# A helical minibinder against a DUF2288 protein

The target is a DUF2288 domain-containing protein from Pseudomonadota. Its binding site is largely helical, with a loop and part of a strand alongside. The binder is a 68-residue miniprotein that presents two helices to this surface.

Target sequence: MTNDDKKTNDIDALRANINNEAAQINWKELERLFAGGWLIYVSSDKNLLDVAIAFTLDNKAEVSQWLTSGEVTKVSVEQAKQWHEQNTVFWSTVVKPWVLIQPLKDSNEDTEQNKSIH

Starting binder: QSIAETLREMMYYMAYIFNTMIEYVEDDEPSGLSEEEKERVVEILKERRESFADIFYILIEFFEELEN

The two are predicted to dock like this:
Amino acid sequence: MTNDDKKTNDIDALRANINNEAAQINWKELERLFAGGWLIYVSSDKNLLDVAIAFTLDNKAEVSQWLTSGEVTKVSVEQAKQWHEQNTVFWSTVVKPWVLIQPLKDSNEDTEQNKSIH
Amino acid sequence: QSIAETLREMMYYMAYIFNTMIEYVEDDEPSGLSEEEKERVVEILKERRESFADIFYILIEFFEELEN
């Protein structure tokens, strides 16, 4: 097994662990974490597990790029107000000290293709 | 907008303000504080943030019961 194969296997194991710890959670249960500044929003255009891996591996270049582009952001007050009104449901995963959240793309109306993240 | 929802919005902005202050202190930008002093300031800000959030939640719950 080459070093590249070993690194790929290690990342695959990390992804599986993160996927197993991911959970669906509504805004009512996330609200206190928002108040504590722990929530990180992940755009629907990104794969939540890929972002969580980058955070876990401390990939500063990738994370910085996403913060600049707005694909990964701290939760704004305007987002929090909207999500409270809708009681939005998210996929969530913990990368200490952060909680990464991504709105369910297609909350219930077209659910047949919305299973890929878990 | 209801009283409870107005209070919730105020709480969100209050939390944002505290979290912004905490980030400012943590980012090494303030040059007048030692690391020990920075840690103490951050601890105070976090404690006050939690205290204010608790007050807002008590009031929000009270008014939600009145409005429902």

The binder's first helix faces the target's Glu31, Phe34 and Ala35, along with a stretch running from Val77 to His84. Its second helix lies by the target's Arg32 and the loop at Gly36. Each round makes one or two replacements in the current lead, meaning the best design so far. All structures and effects described here come from computation, not from experiment.

## The edge at the target's Lys81 and a binder loop

The first round changes glutamate 9 to glutamine and lysine 46 to isoleucine, and this variant is predicted to bind the target less well than the starting design. The binder's Glu9 forms a salt bridge with the target's Lys81, whereas neutral glutamine finds no lasting partner. On the second helix, Lys46 only grazes the target's Trp38, and isoleucine loses even that. Either change could be responsible.

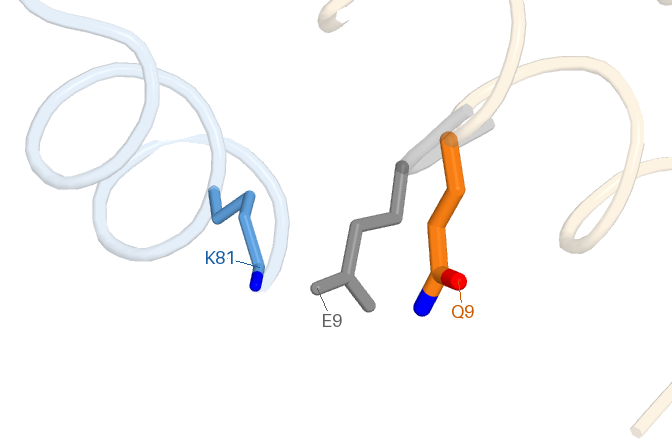
Glutamate 9 to glutamine near the target's Lys81, with the old side chain gray, the new one orange and target residues blue. In every panel, a dashed line is a polar contact in that particular model; the text follows the consensus of the predictions, so the two can differ.

The binder with glutamate 9 to tyrosine is comparable to the current lead in predicted binding. The salt bridge goes, but the ring lies against the target's Lys81 and His84, and the tyrosine hydrogen-bonds to its Glu85. The binder's Tyr13 also gains a hydrogen bond to Lys81. A charge is therefore not essential at position 9, perhaps because other contacts can compensate. The lead is unchanged.

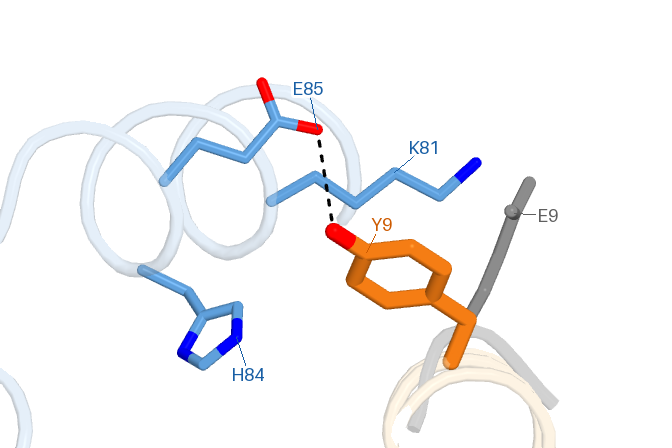
Glutamate 9 to tyrosine, with the target's Lys81, His84 and Glu85.

Next, proline 30 to lysine keeps modelled binding steady. The position lies in a binder loop, where neither residue makes lasting contact with the target. Small shifts elsewhere, including lost hydrogen bonds from the binder's Tyr13 and Asn19, have little net effect. Proline stays.

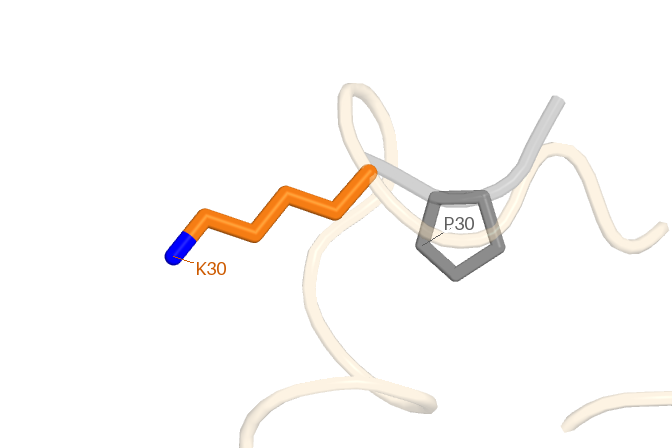
Proline 30 to lysine, with the old binder laid onto the new pose and no target residue close enough to draw.

## The surface around the target's Glu31 and Ala35

With tyrosine 12 to tryptophan and tyrosine 16 to leucine, the variant is expected to bind less well. The binder's Tyr12 nestles among the target's Glu31, Phe34, Val77, Ala80 and Lys81, and hydrogen-bonds to Trp27 and Glu31. Tryptophan keeps that packing and reaches His84, but gives up the bond to Trp27. Leucine 16 only brushes the target's Val77, against which tyrosine rests. The larger ring may suit the pocket's polar groups poorly, though the pairing leaves this unproven.

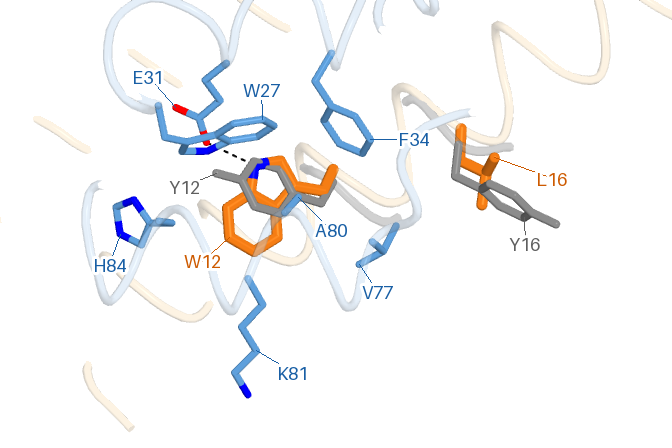
Tyrosine 12 to tryptophan and tyrosine 16 to leucine, with target residues including Trp27, Glu31, Phe34 and Val77.

The binder with tyrosine 57 to leucine is a stronger predicted hit and becomes the current lead. On the second helix, Tyr57 lies against the target's Glu31 and Arg32 and hydrogen-bonds to Glu31, while leucine keeps only the packing against Arg32. Elsewhere, the binder's Met11 meets the target's Ala35 and its Glu50 bonds to Trp38, as hydrogen bonds from its Tyr13 and Asn19 lapse. A compact hydrophobic side chain plausibly fits the arginine's aliphatic stem and lets the helices settle better.

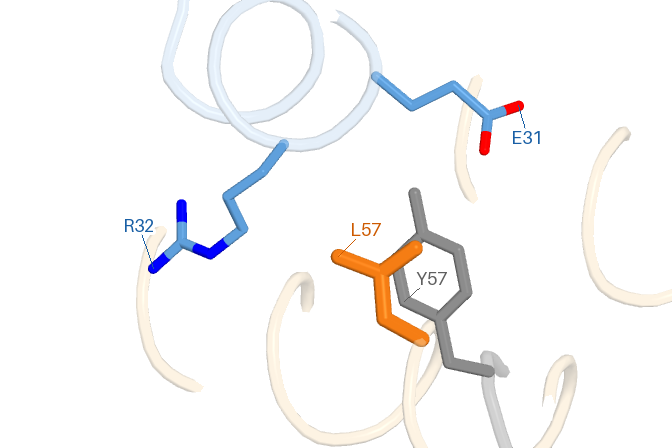
Tyrosine 57 to leucine, with the target's Glu31 and Arg32.

Together, alanine 15 to glycine and phenylalanine 52 to leucine lower predicted binding. The methyl group of the binder's Ala15 sits against the target's Ala35, a contact that glycine nearly abolishes. Glycine also tends to destabilize helices. Neither residue at position 52 engages the target, so any effect there is probably through the binder's own fold. The leucine 57 design remains the lead.

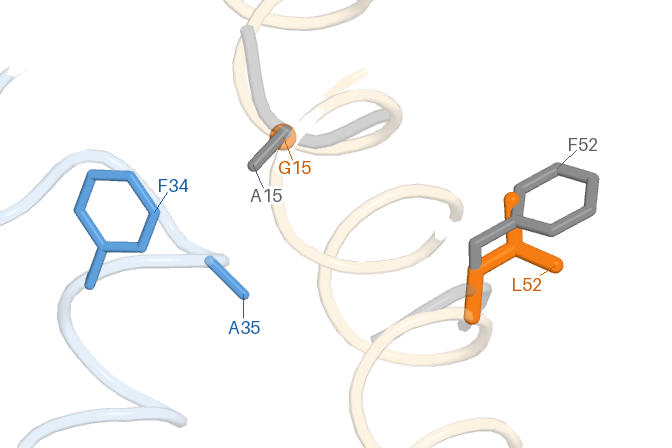
Alanine 15 to glycine and phenylalanine 52 to leucine, with the target's Phe34 and Ala35.

The variant carrying methionine 11 to glutamate and glutamate 23 to leucine is predicted to bind far less well, and it cannot be placed reliably on the target. In the lead, the binder's Met11 touches the target's Ala35 and its Glu23 forms a salt bridge with the target's Lys74. The replacements put a charge at a nonpolar contact and remove one from an ion pair. Either could be costly.

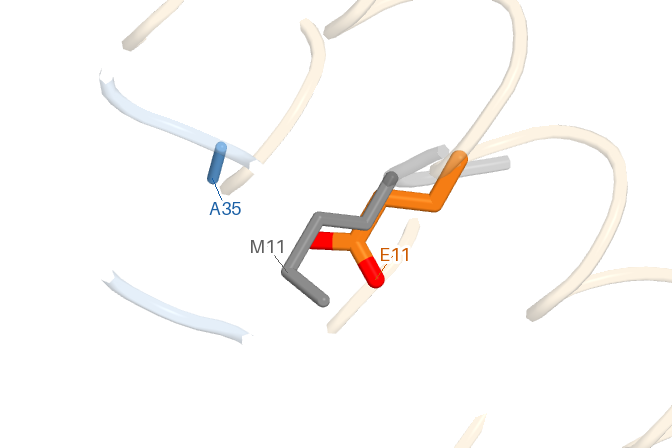
Methionine 11 to glutamate, with the target's Ala35.

## The polar contacts at the target's Glu31, Arg32 and His84

The binder with arginine 8 to glutamate and aspartate 54 to glutamate is a far weaker predicted hit, again with no dependable docked arrangement. Its original Arg8 spans the target's helices, forming a salt bridge with Glu31 and a hydrogen bond with His84, although it lies near the like-charged Lys28. A glutamate there would be expected to repel Glu31. Lengthening the binder's Asp54 may also disturb its salt bridge with the target's Arg32.

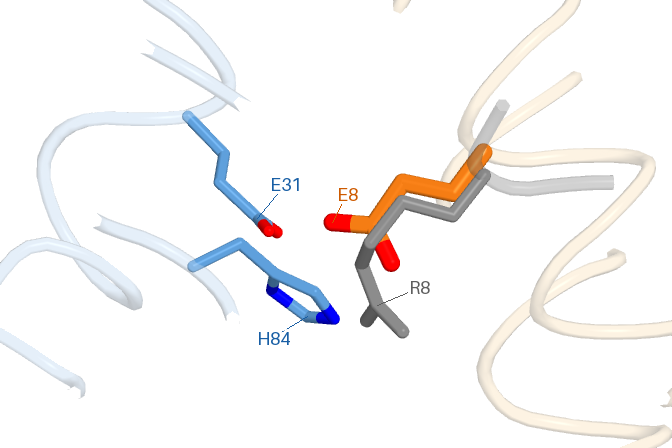
Arginine 8 to glutamate, with the target's Glu31 and His84.

On its own, aspartate 54 to glutamine lowers modelled binding. Glutamine still lies against the target's Arg32 but cannot form a salt bridge, and the binder's Glu50 loses its hydrogen bond to the target's Trp38. This single replacement shows that position 54 matters in the model, probably through charge, length or both.

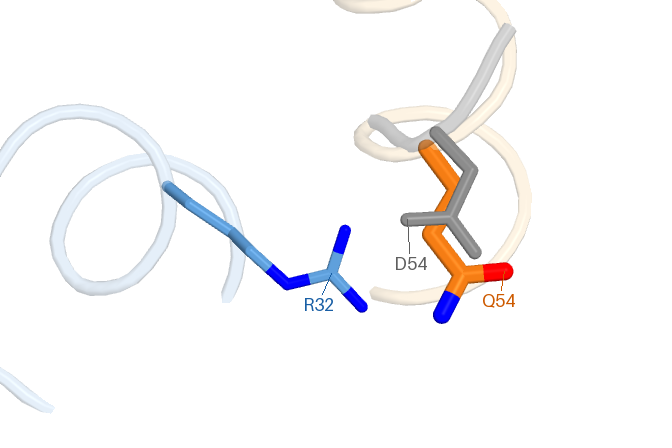
Aspartate 54 to glutamine, with the target's Arg32.

With glutamate 5 to isoleucine and aspartate 54 to alanine, the variant is expected to bind far less well. The binder's Glu5 rests against the target's His84 and hydrogen-bonds to it, while Asp54 pairs with the target's Arg32. Neither nonpolar substitute holds a contact. Salt bridges from the binder's Glu9 to Lys81 and from its Glu50 to Arg32 also disappear, suggesting that the disruption spreads to neighboring polar contacts.

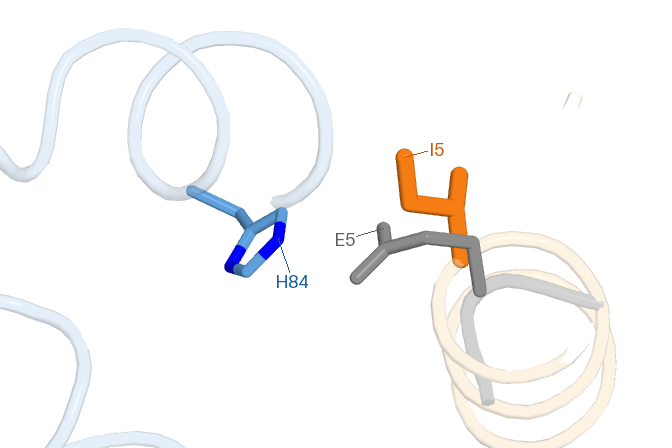
Glutamate 5 to isoleucine, with the target's His84.

The binder with glutamate 5 to serine and lysine 46 to glutamate is a weaker predicted hit than the current lead. Serine is polar but seems too short to reach the target's His84. Position 46 goes from no lasting contact to a glancing one with the target's Trp38. The lost histidine contact is the more visible explanation, though it is not isolated.

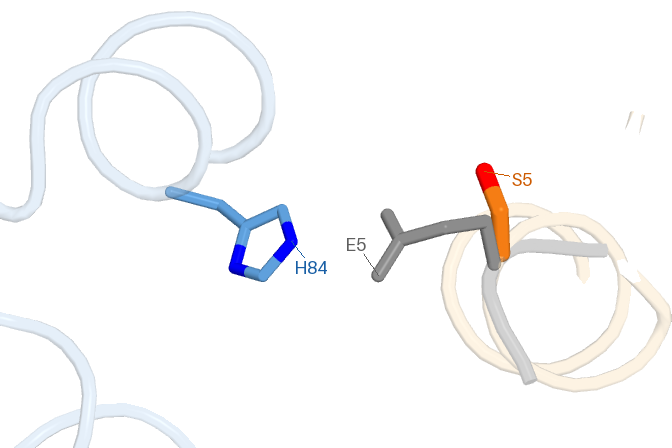
Glutamate 5 to serine, with the target's His84.

Here aspartate 54 to glutamate and glutamate 64 to threonine lower computed binding. Despite keeping its charge, the longer side chain at 54 scarcely meets the target's Arg32, and the binder's Glu50 loses its links to Arg32 and Trp38. Threonine also drops the salt bridge that Glu64 makes with the target's Lys28. Aspartate's shorter reach may matter, but the change at 64 could share the cost.

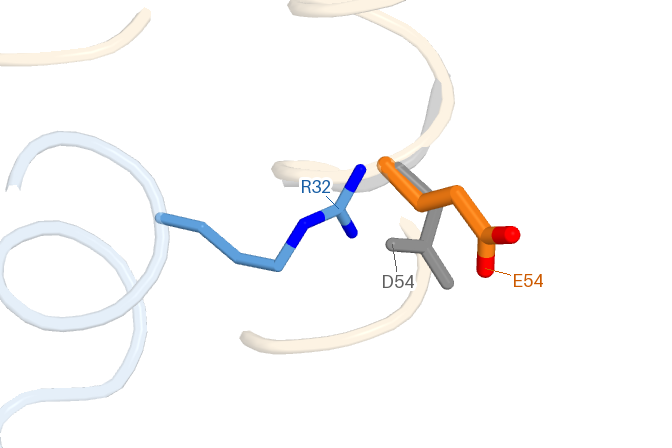
Aspartate 54 to glutamate, with the target's Arg32.

## The pocket by the target's Trp27 and the adjoining surface

The variant with glutamate 5 to serine and tyrosine 12 to phenylalanine is predicted to bind far less well, and no credible complex emerges. Phenylalanine lacks the hydroxyl that lets the binder's Tyr12 hydrogen-bond to the target's Trp27 and Glu31, and serine presumably misses His84 as before. Serine 5 accompanies a smaller loss when paired with glutamate 46, which points to a role for the hydroxyl without proving it.

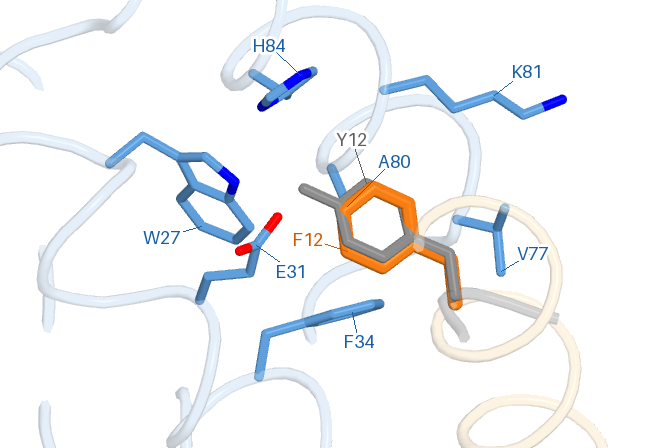
Tyrosine 12 to phenylalanine, with target residues including Trp27, Glu31, Phe34 and Ala80.

The binder with tyrosine 16 to aspartate and alanine 53 to isoleucine is a stronger predicted hit, and both replacements pass into the current lead. Alanine 53 only skims the target's Ala35, whereas isoleucine fits against both Ala35 and Arg32. Aspartate 16 keeps contact with the target's Val77, so that contact needs no aromatic ring. The binder's Asn19 regains its hydrogen bond to the Ala35 backbone, while its Met11 leaves Ala35 and its Glu50 releases Trp38. Filling space at 53 is an appealing explanation, but neither replacement is tested alone.

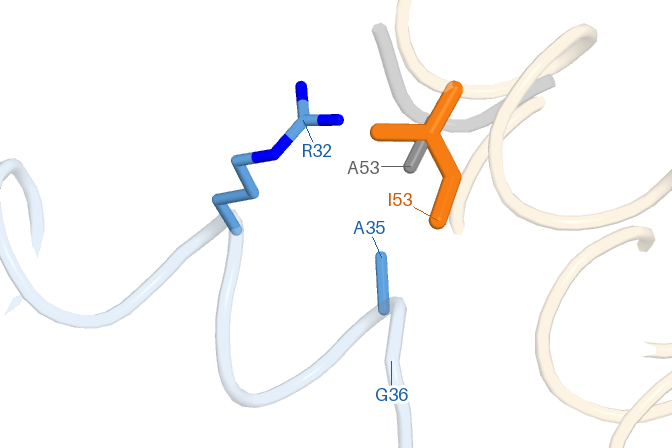
Alanine 53 to isoleucine, with the target's Arg32, Ala35 and Gly36.

In combination, arginine 8 to tyrosine and isoleucine 53 to tyrosine sharply lower predicted binding. Tyrosine 8 still touches the target's His84 but forfeits the hydrogen bond to it and the salt bridge with Glu31. Tyrosine 53 retains contact with the target's Arg32 and Ala35 and adds a hydrogen bond to the Glu31 backbone. The contacts thus point more toward the loss of arginine, although the bulkier ring at 53 may contribute.

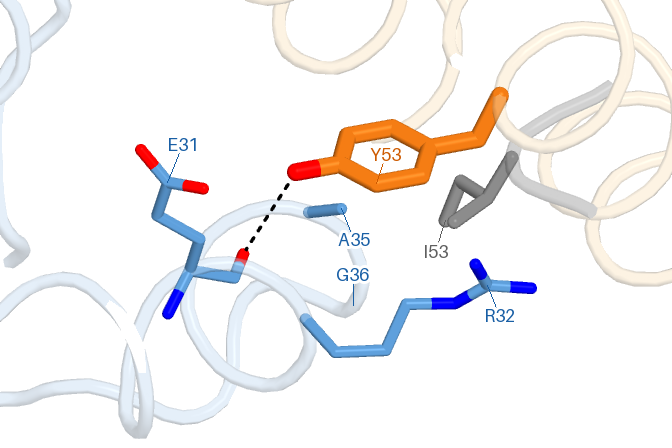
Isoleucine 53 to tyrosine, with the target's Glu31, Arg32, Ala35 and Gly36.

With glutamate 5 to aspartate, the variant is expected to bind about as well as the current lead. The shorter acid gives up packing against the target's His84 but preserves the hydrogen bond, which isoleucine and serine fail to do. That bond appears to be the useful part of the contact. Glutamate stays.

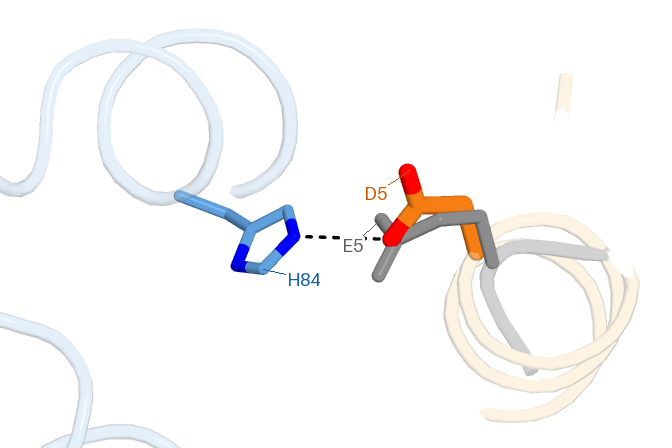
Glutamate 5 to aspartate, with the target's His84.

## The assembled interface

The best design carries tyrosine 16 to aspartate, alanine 53 to isoleucine and tyrosine 57 to leucine. It is predicted to bind far better than the starting design, and its interface is modelled with confidence.

Final binder: QSIAETLREMMYYMADIFNTMIEYVEDDEPSGLSEEEKERVVEILKERRESFIDIFLILIEFFEELEN

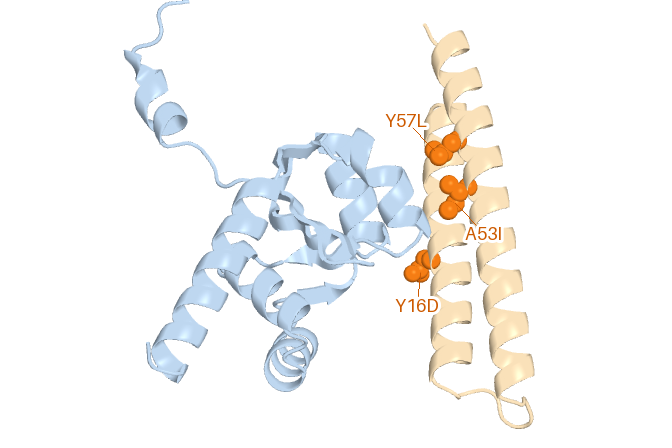
The final complex, with the target pale blue, the binder pale orange and side chains that differ from the start as orange spheres.

On the first helix, the predictions favor tyrosine at binder position 12, with its ring among the target's Phe34, Ala80 and Lys81 and its hydroxyl by Trp27 and Glu31. They favor arginine at 8 to bridge the target's Glu31 and His84, and either acid at 5 to hydrogen-bond to His84. Methionine 11 and alanine 15 supply packing at the target's Glu31 and Ala35. Most of this evidence comes from paired replacements. Positions 9 and 16 allow more variety, as does loop position 30.

On the second helix, the predictions favor surrounding the target's Arg32 with aspartate at 54, glutamate at 50 and aliphatic side chains at 53 and 57, where isoleucine and leucine serve. The changes to avoid are those accompanying predicted losses: removing the positive charge at 8, exchanging tyrosine 12 for another aromatic, dropping the acid at 5, placing a charge at 11 or glycine at 15, and neutralizing or lengthening aspartate 54.